Student: The target is a bacterial CENP-V/GFA domain-containing protein: MAERTYHGTCHCGRVAFELRMDPLATQLRKCNCSYCMKAGYKKALMPFDTLTITRGAASLGTYHADPSAWPPGTIDHYFCPSCGVQTFSRGELDEMGGEFWAVNLACLDDLPAASLGAMEVVYEDGRNDRQDRAPEITAYL

The starting design is a 76-residue minibinder: GDEERRRERQRKFRKLAKKLARFVRTKKGSRSYRRTLVIIQMYLRWFIKTYKDDPANRRIARALLREVRRALRALQ

Folding the sequences together gives this model.
Amino acid sequence: MAERTYHGTCHCGRVAFELRMDPLATQLRKCNCSYCMKAGYKKALMPFDTLTITRGAASLGTYHADPSAWPPGTIDHYFCPSCGVQTFSRGELDEMGGEFWAVNLACLDDLPAASLGAMEVVYEDGRNDRQDRAPEITAYL
Amino acid sequence: GDEERRRERQRKFRKLAKKLARFVRTKKGSRSYRRTLVIIQMYLRWFIKTYKDDPANRRIARALLREVRRALRALQ
């Protein structure tokens, strides 16, 4: 499959975005850190130029997660303040030339369930700050 | 896509790859080294799979990805 533009929204529609992605080149990352657990985050890490906010940018809620898997002050989680849905997160990393996205793939309205279900899943032991290995128990992720 | 966009992407990757290689080789022990290696690994893997029309940079990315994986194993 080639790169396509997918369209995502929060639940109420006040926040909308586009994402350029090839699902076969993208990992669905499932992390057991406390934030990802509470958010139910179906996370993809994407280069910054792949996501464009198309509605609601000025009204997004922001949560800065100091104890996240990123260094303090380098990741912001965005959510719709009206419906609560966590849509994407912005990370900054100078070594990567600046910014990148984490994207909640559950927000994509036109990614077929079969495509989402066929993505390569990578488990992260974020609770122990080991994004390079799977935790012992993954069935609940 | 656009030939101009393709050439810009290729230039940006080469500049970025030099920065990433320097980080992998010289910043072991920094506070976020392991986390940064995971992000670098994700980016390189994504680049290799996404840009099949850029074999020269894919070779660079694969070589650096091997270095990153080696560095991650050494932190085990």
């Amino acid at each position: 499959m080639a790169e396509r533009t997918y369209h995502g929204t929060c639940h109420c529609g006040r926040v909308a975005f586009e994402l350029r992605m090839d699902p076969l080149a993208t990992q669905l990352r499932k992390c057991n850190c406390s934030y990802c657990m509470k958010a139910g985050y179906k996370k993809a890490l994407m280069p910054f130029d792949t996501l464009t906010i198309t509605r609601g940018a000025a009204s997004l809620g922001t949560y800065h997660a100091d104890p996240s898997a990123w260094p303090p002050g380098t990741i912001d989680h965005y959510f719709c303040p009206s419906c609560g849905v966590q849509t994407f997160s912005r990370g900054e990393l100078d070594e990567m030339g600046g910014e990148f996205w984490a994207v909640n793939l559950a927000c994509l309205d036109d990614l077929p369930a079969a495509s989402l279900g066929a993505m390569e899943v990578v488990y992260e032991d974020g609770r122990n700050d080991r994004q390079d290995r799977a935790p012992e128990i993954t069935a609940y992720l | 896509g656009d030939e101009e966009r393709r050439r810009e992407r290729q230039r940006k990757f080469r500049k970025l790859a030099k920065k990433l290689a320097r980080f992998v080789r010289t910043k072991k022990g920094s506070r976020s080294y392991r986390r940064t290696l995971v992000i670098i690994q994700m980016y390189l893997r994504w680049f290799i799979k996404t840009y099949k029309d850029d074999p020269a940079n894919r070779r660079i990315a694969r070589a650096l990805l091997r270095e990153v994986r080696r560095a991650l194993r050494a932190l085990q």

Where do they meet?

Tutor: Mostly on target loops, where hydrophobic W70, L93 and M96 lie among charged residues such as E95, D129 and D132. The binder's second helix supplies most contacts. All structures and binding effects here are computed predictions, not measurements.

Student: What do L20D and R35M do?

Tutor: They weaken the modelled interaction, leaving no reliable pose. Binder L20, in helix 1, lay against target E95 and M96, where aspartate may be repelled. Methionine cannot reproduce binder R35's salt bridge to target D129.

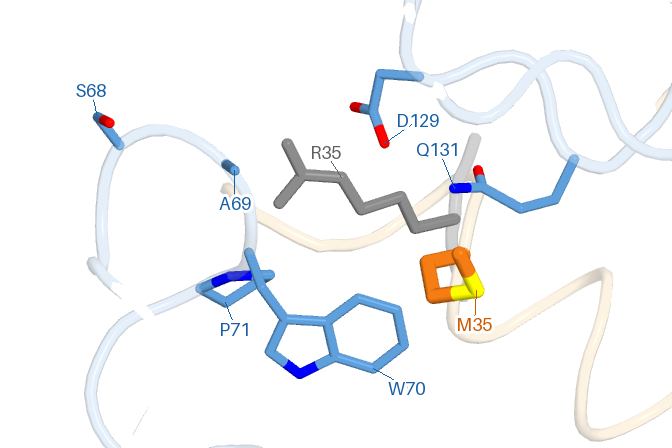
R35M near target A69, W70 and D129, with the old side chain gray, the new orange and target residues blue. In every panel, a dashed line is a polar contact in that particular model; the text goes by what most predictions agree on, which may be fewer bonds.

Student: And R35V with I39A?

Tutor: The modelled interaction gets weaker, and placement is uncertain. Binder I39, in helix 2, nestled against target W70, L93 and M96. Alanine probably underfills that patch, while valine lacks arginine's polar group.

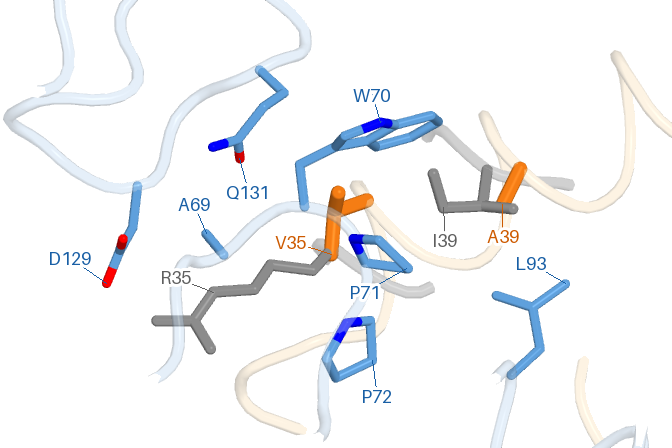
R35V and I39A near target W70, L93 and D129.

Student: What about I39L and T50V?

Tutor: Again the modelled interaction weakens, without a dependable pose. Binder T50 only grazed target A25, so leucine's different branching is a plausible, unproven cause.

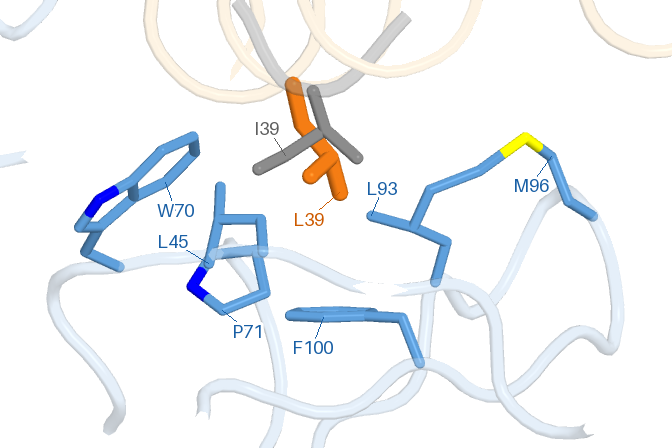
I39L among target W70, L93 and M96.

Student: How do L16V and R45Y fare?

Tutor: The modelled interaction stays about the same, so neither is kept. Valine still touches target M96. Tyrosine retains contact with target Q27 and replaces a salt bridge to target E120 with a hydrogen bond.

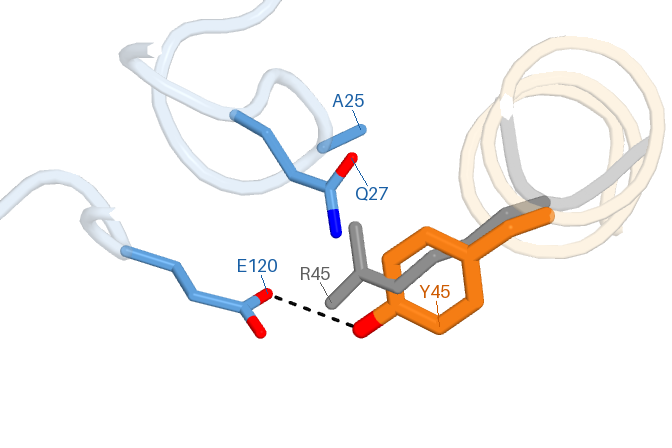
R45Y beside target Q27 and E120.

Student: And I39N with K49Y?

Tutor: This variant's modelled interaction is weaker, its pose unresolved. Asparagine brings a polar amide to a hydrophobic patch, probably a poor match. Replacing binder K49, which touched target A25, may also contribute.

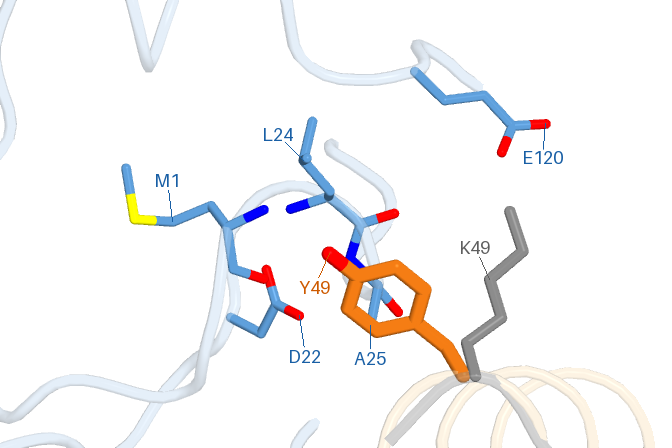
K49Y near target A25 and E120, laid onto the earlier pose.

Student: What happens with S32G and R45E?

Tutor: The modelled interaction gets much stronger, making this the best design so far. Glycine loosens the binder loop's contact with target P71, which binder R31 now meets. Glutamate gives up the bridge to target E120 but hydrogen-bonds to target Q27. Loop flexibility may help, though neither mutation is isolated.

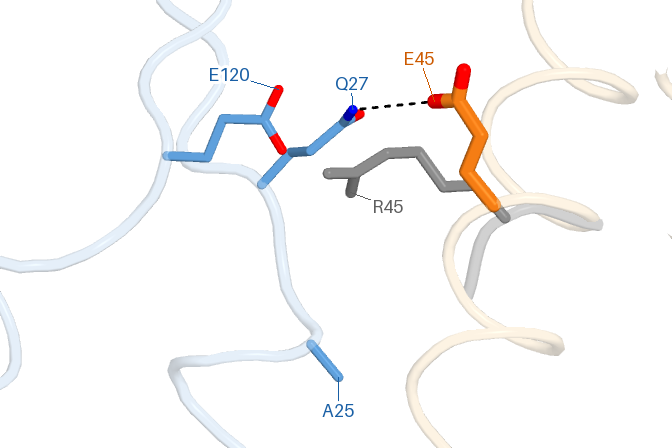
R45E beside target Q27 and E120.

Student: Building on that, F23R and K49Y?

Tutor: A much weaker modelled interaction results, with no trustworthy pose. Binder F23 rested against target E95, and binder K49 now has a salt bridge to target E120 that uncharged tyrosine cannot maintain.

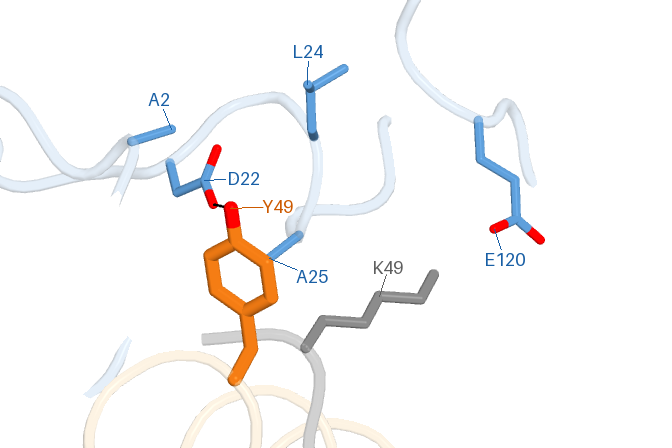
K49Y near target A25 and E120.

Student: What about R35Q and M42A?

Tutor: The modelled interaction strengthens, and both are carried forward. Glutamine trades arginine's salt bridge for hydrogen bonds to target Q131 and the D129 backbone, suggesting that polar fit matters more than charge here. Alanine largely withdraws from target R29 and L45, which methionine contacted.

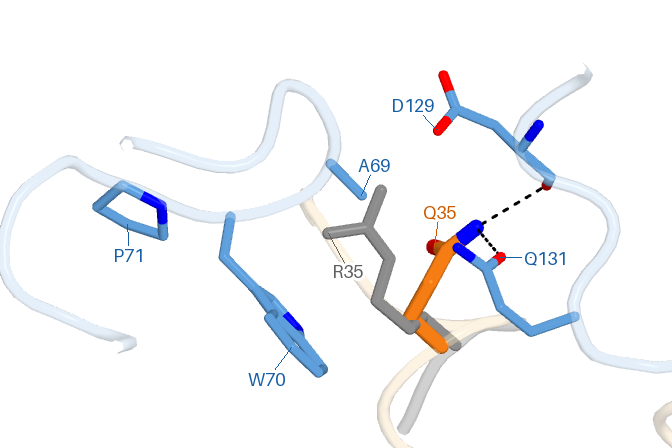
R35Q among target W70, D129 and Q131.

Student: And K49F with T50R?

Tutor: They make the modelled interaction much weaker. Phenylalanine spreads over target L24 through Q27 but forfeits the salt bridge to target E120. Arginine gains one to target E3, apparently too little compensation, and the binder loop loses backbone hydrogen bonds.

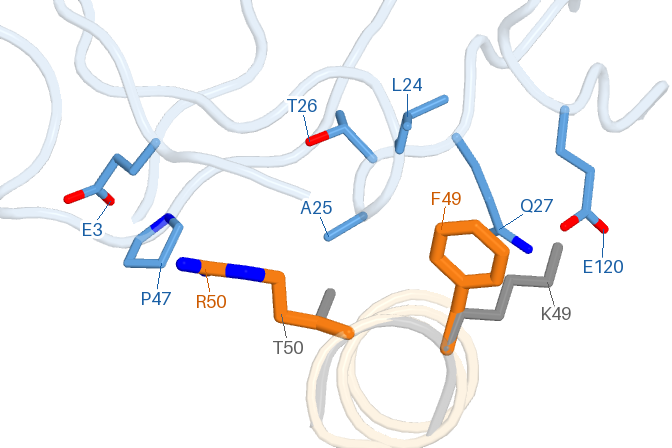
K49F and T50R near target E3, A25 and E120, with the old binder laid onto the new pose.

Student: How about F23V and I39L?

Tutor: The modelled interaction weakens. Valine still reaches target E95, while leucine keeps target W70, M96 and F100 but loses L45. Isoleucine's shape may fit better, although the binder loop also sheds contacts.

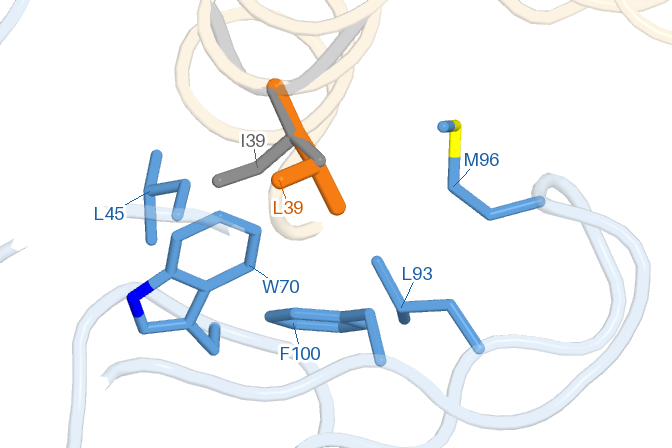
I39L among target L45, W70, M96 and F100.

Student: What do R34H and L72F do?

Tutor: They greatly weaken the modelled interaction. Histidine escapes the like charge of target R130 but exchanges a salt bridge to target D132 for a hydrogen bond, possibly a costly trade. In helix 3, phenylalanine touches that aspartate as leucine did.

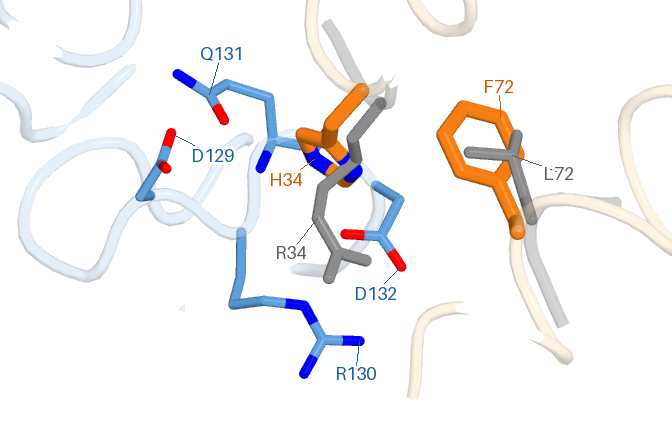
R34H and L72F near target R130 and D132.

Student: And R31W with A42G?

Tutor: The modelled interaction is far weaker, with no credible placement. Binder R31 lay along target W70 and P71, hydrogen-bonding to the W70 backbone, which rigid tryptophan may not manage. Binder A42 hardly touched the target, but glycine could destabilize helix 2.

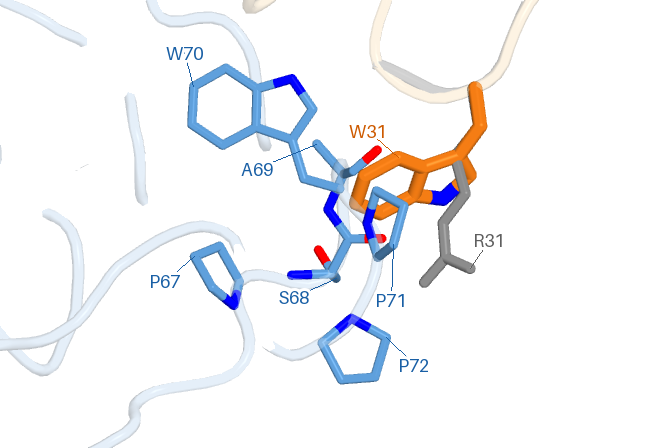
R31W near target W70 and P71, laid onto the earlier pose.

Student: What about R34Y and Q35I?

Tutor: The modelled interaction weakens sharply. Tyrosine hydrogen-bonds to target Q131 and D132 but lacks the salt bridge. Isoleucine still touches target W70 and Q131, yet cannot supply glutamine's hydrogen bonds, which this polar loop may favor.

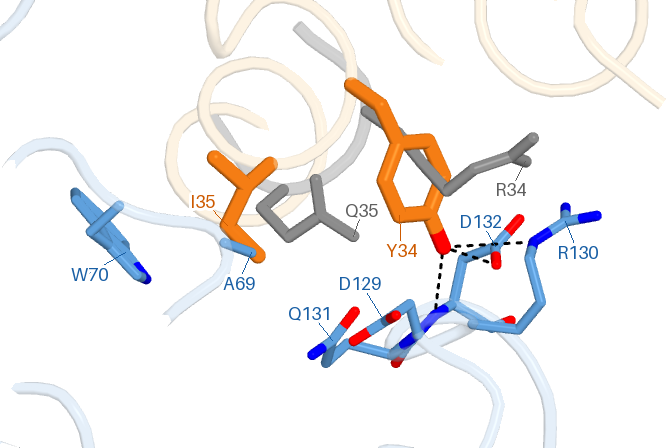
R34Y and Q35I near target W70, Q131 and D132.

Student: And T36N with W46I?

Tutor: These give a much weaker modelled interaction, and the binder shifts. Asparagine loses threonine's hydrogen bond to target W70 and contact with target E95. Isoleucine still meets target P47, and adds T26, but may not replace tryptophan's broad ring.

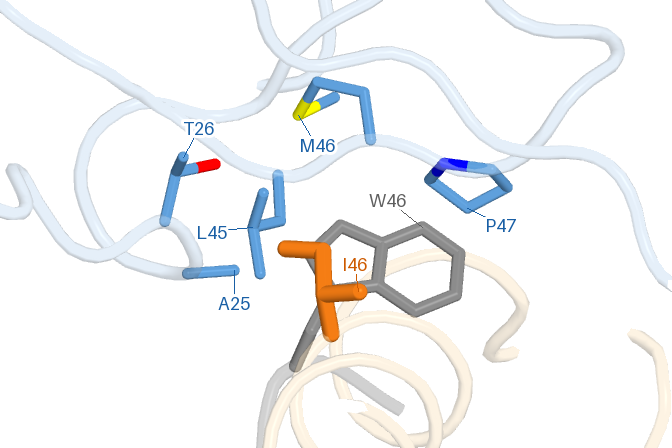
W46I beside target T26 and P47.

Student: How do I39G and A42Y fare?

Tutor: The modelled interaction becomes far weaker, and no pose is convincing. Glycine removes the side chain that met target L45, W70, M96 and F100. Tyrosine may crowd a spot where alanine only brushed the target.

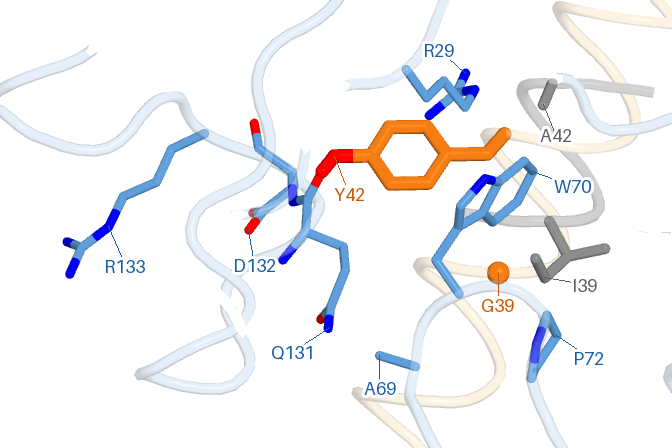
I39G and A42Y near target R29, W70 and D132.

Student: What about F23G and L72V?

Tutor: That pair weakens the modelled interaction. Valine preserves contact with target D132, whereas glycine nearly abandons target E95 and may loosen helix 1, making it the likelier cause.

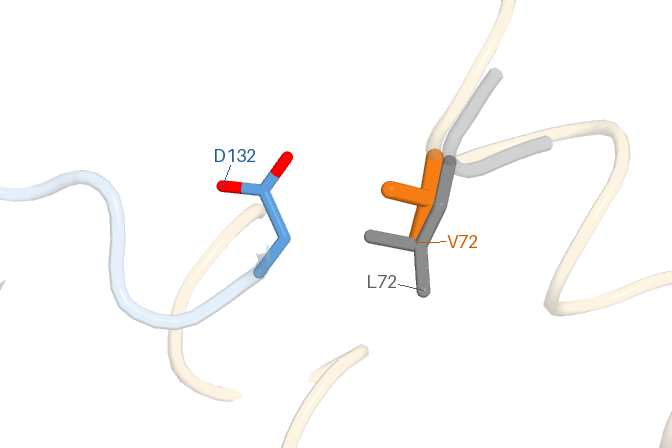
L72V beside target D132.

Student: And G32M with K49V?

Tutor: The modelled interaction gets much weaker. Binder G32 hydrogen-bonded through its backbone to target A69 and W70; methionine instead leans on target W70 and P71, perhaps holding the loops apart. Valine keeps contact with target A25 but cannot pair with target E120.

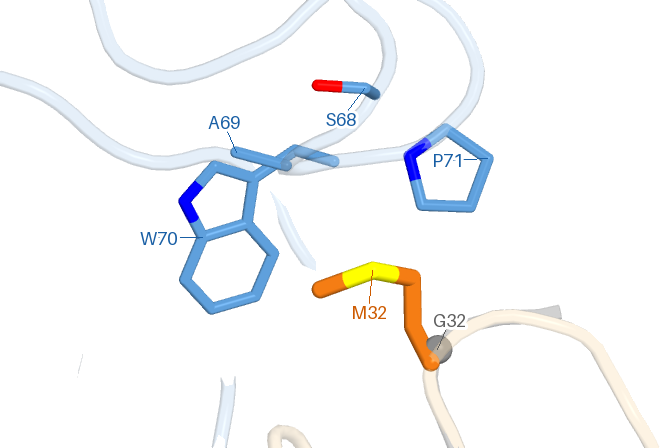
G32M near target A69, W70 and P71.

Student: What do L20Q and E45Q do?

Tutor: They strengthen the modelled interaction, giving a new best design so far. Binder Q20 swaps leucine's contact with target M96 for a hydrogen bond to the target E95 backbone, and binder K19 gains a salt bridge to target D94. Binder Q45 keeps the hydrogen bond to target Q27, possibly with less repulsion from target E120.

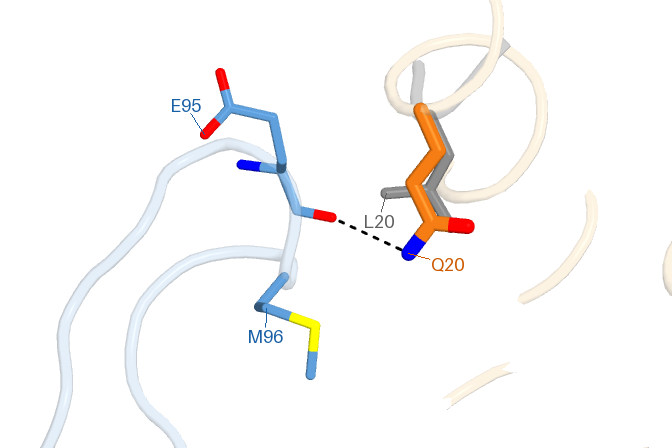
L20Q beside target E95 and M96.

Student: And Q20H with R34H?

Tutor: The modelled interaction is much weaker. Binder H20 retains the bond to the target E95 backbone. Binder H34 meets target D129 and Q131 but loses the bridge to D132, again suggesting that this charge pair matters.

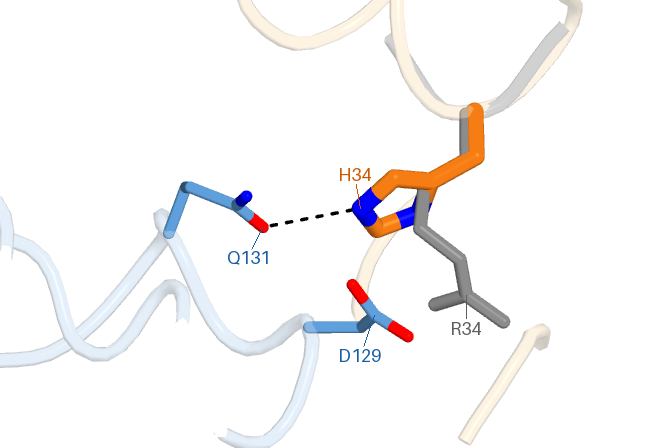
R34H near target D129 and Q131, with the old binder laid onto the new pose.

Student: Which design ranks highest overall?

Tutor: The one carrying L20Q, S32G, R35Q, M42A and R45Q, with a modelled interaction far stronger than the start's: GDEERRRERQRKFRKLAKKQARFVRTKKGSRGYRQTLVIIQAYLQWFIKTYKDDPANRRIARALLREVRRALRALQ

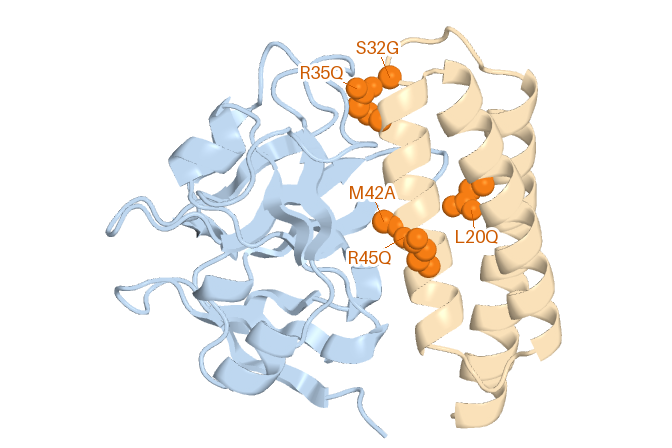
The final complex, target pale blue and binder pale orange, with side chains that differ from the start as orange spheres.

Student: So what does this target want from a binder?

Tutor: The predictions favor a hydrophobic center with polar edges, though paired mutations make individual roles inferences. Binder I39 sits against target W70, M96 and F100, supported by aromatic binder F23 and W46 on target E95 and P47. Binder R31, G32 and T36 hydrogen-bond to the target's W70 loop. Positive binder R34 and K49 pair with target D132 and E120, while neutral glutamines at binder positions 20, 35 and 45 provide hydrogen bonds.

The predictions disfavor shrinking, reshaping or adding polarity to binder I39, adding bulk at binder position 32, putting glycine in the contacting helices, and removing the charge of binder R34 or K49.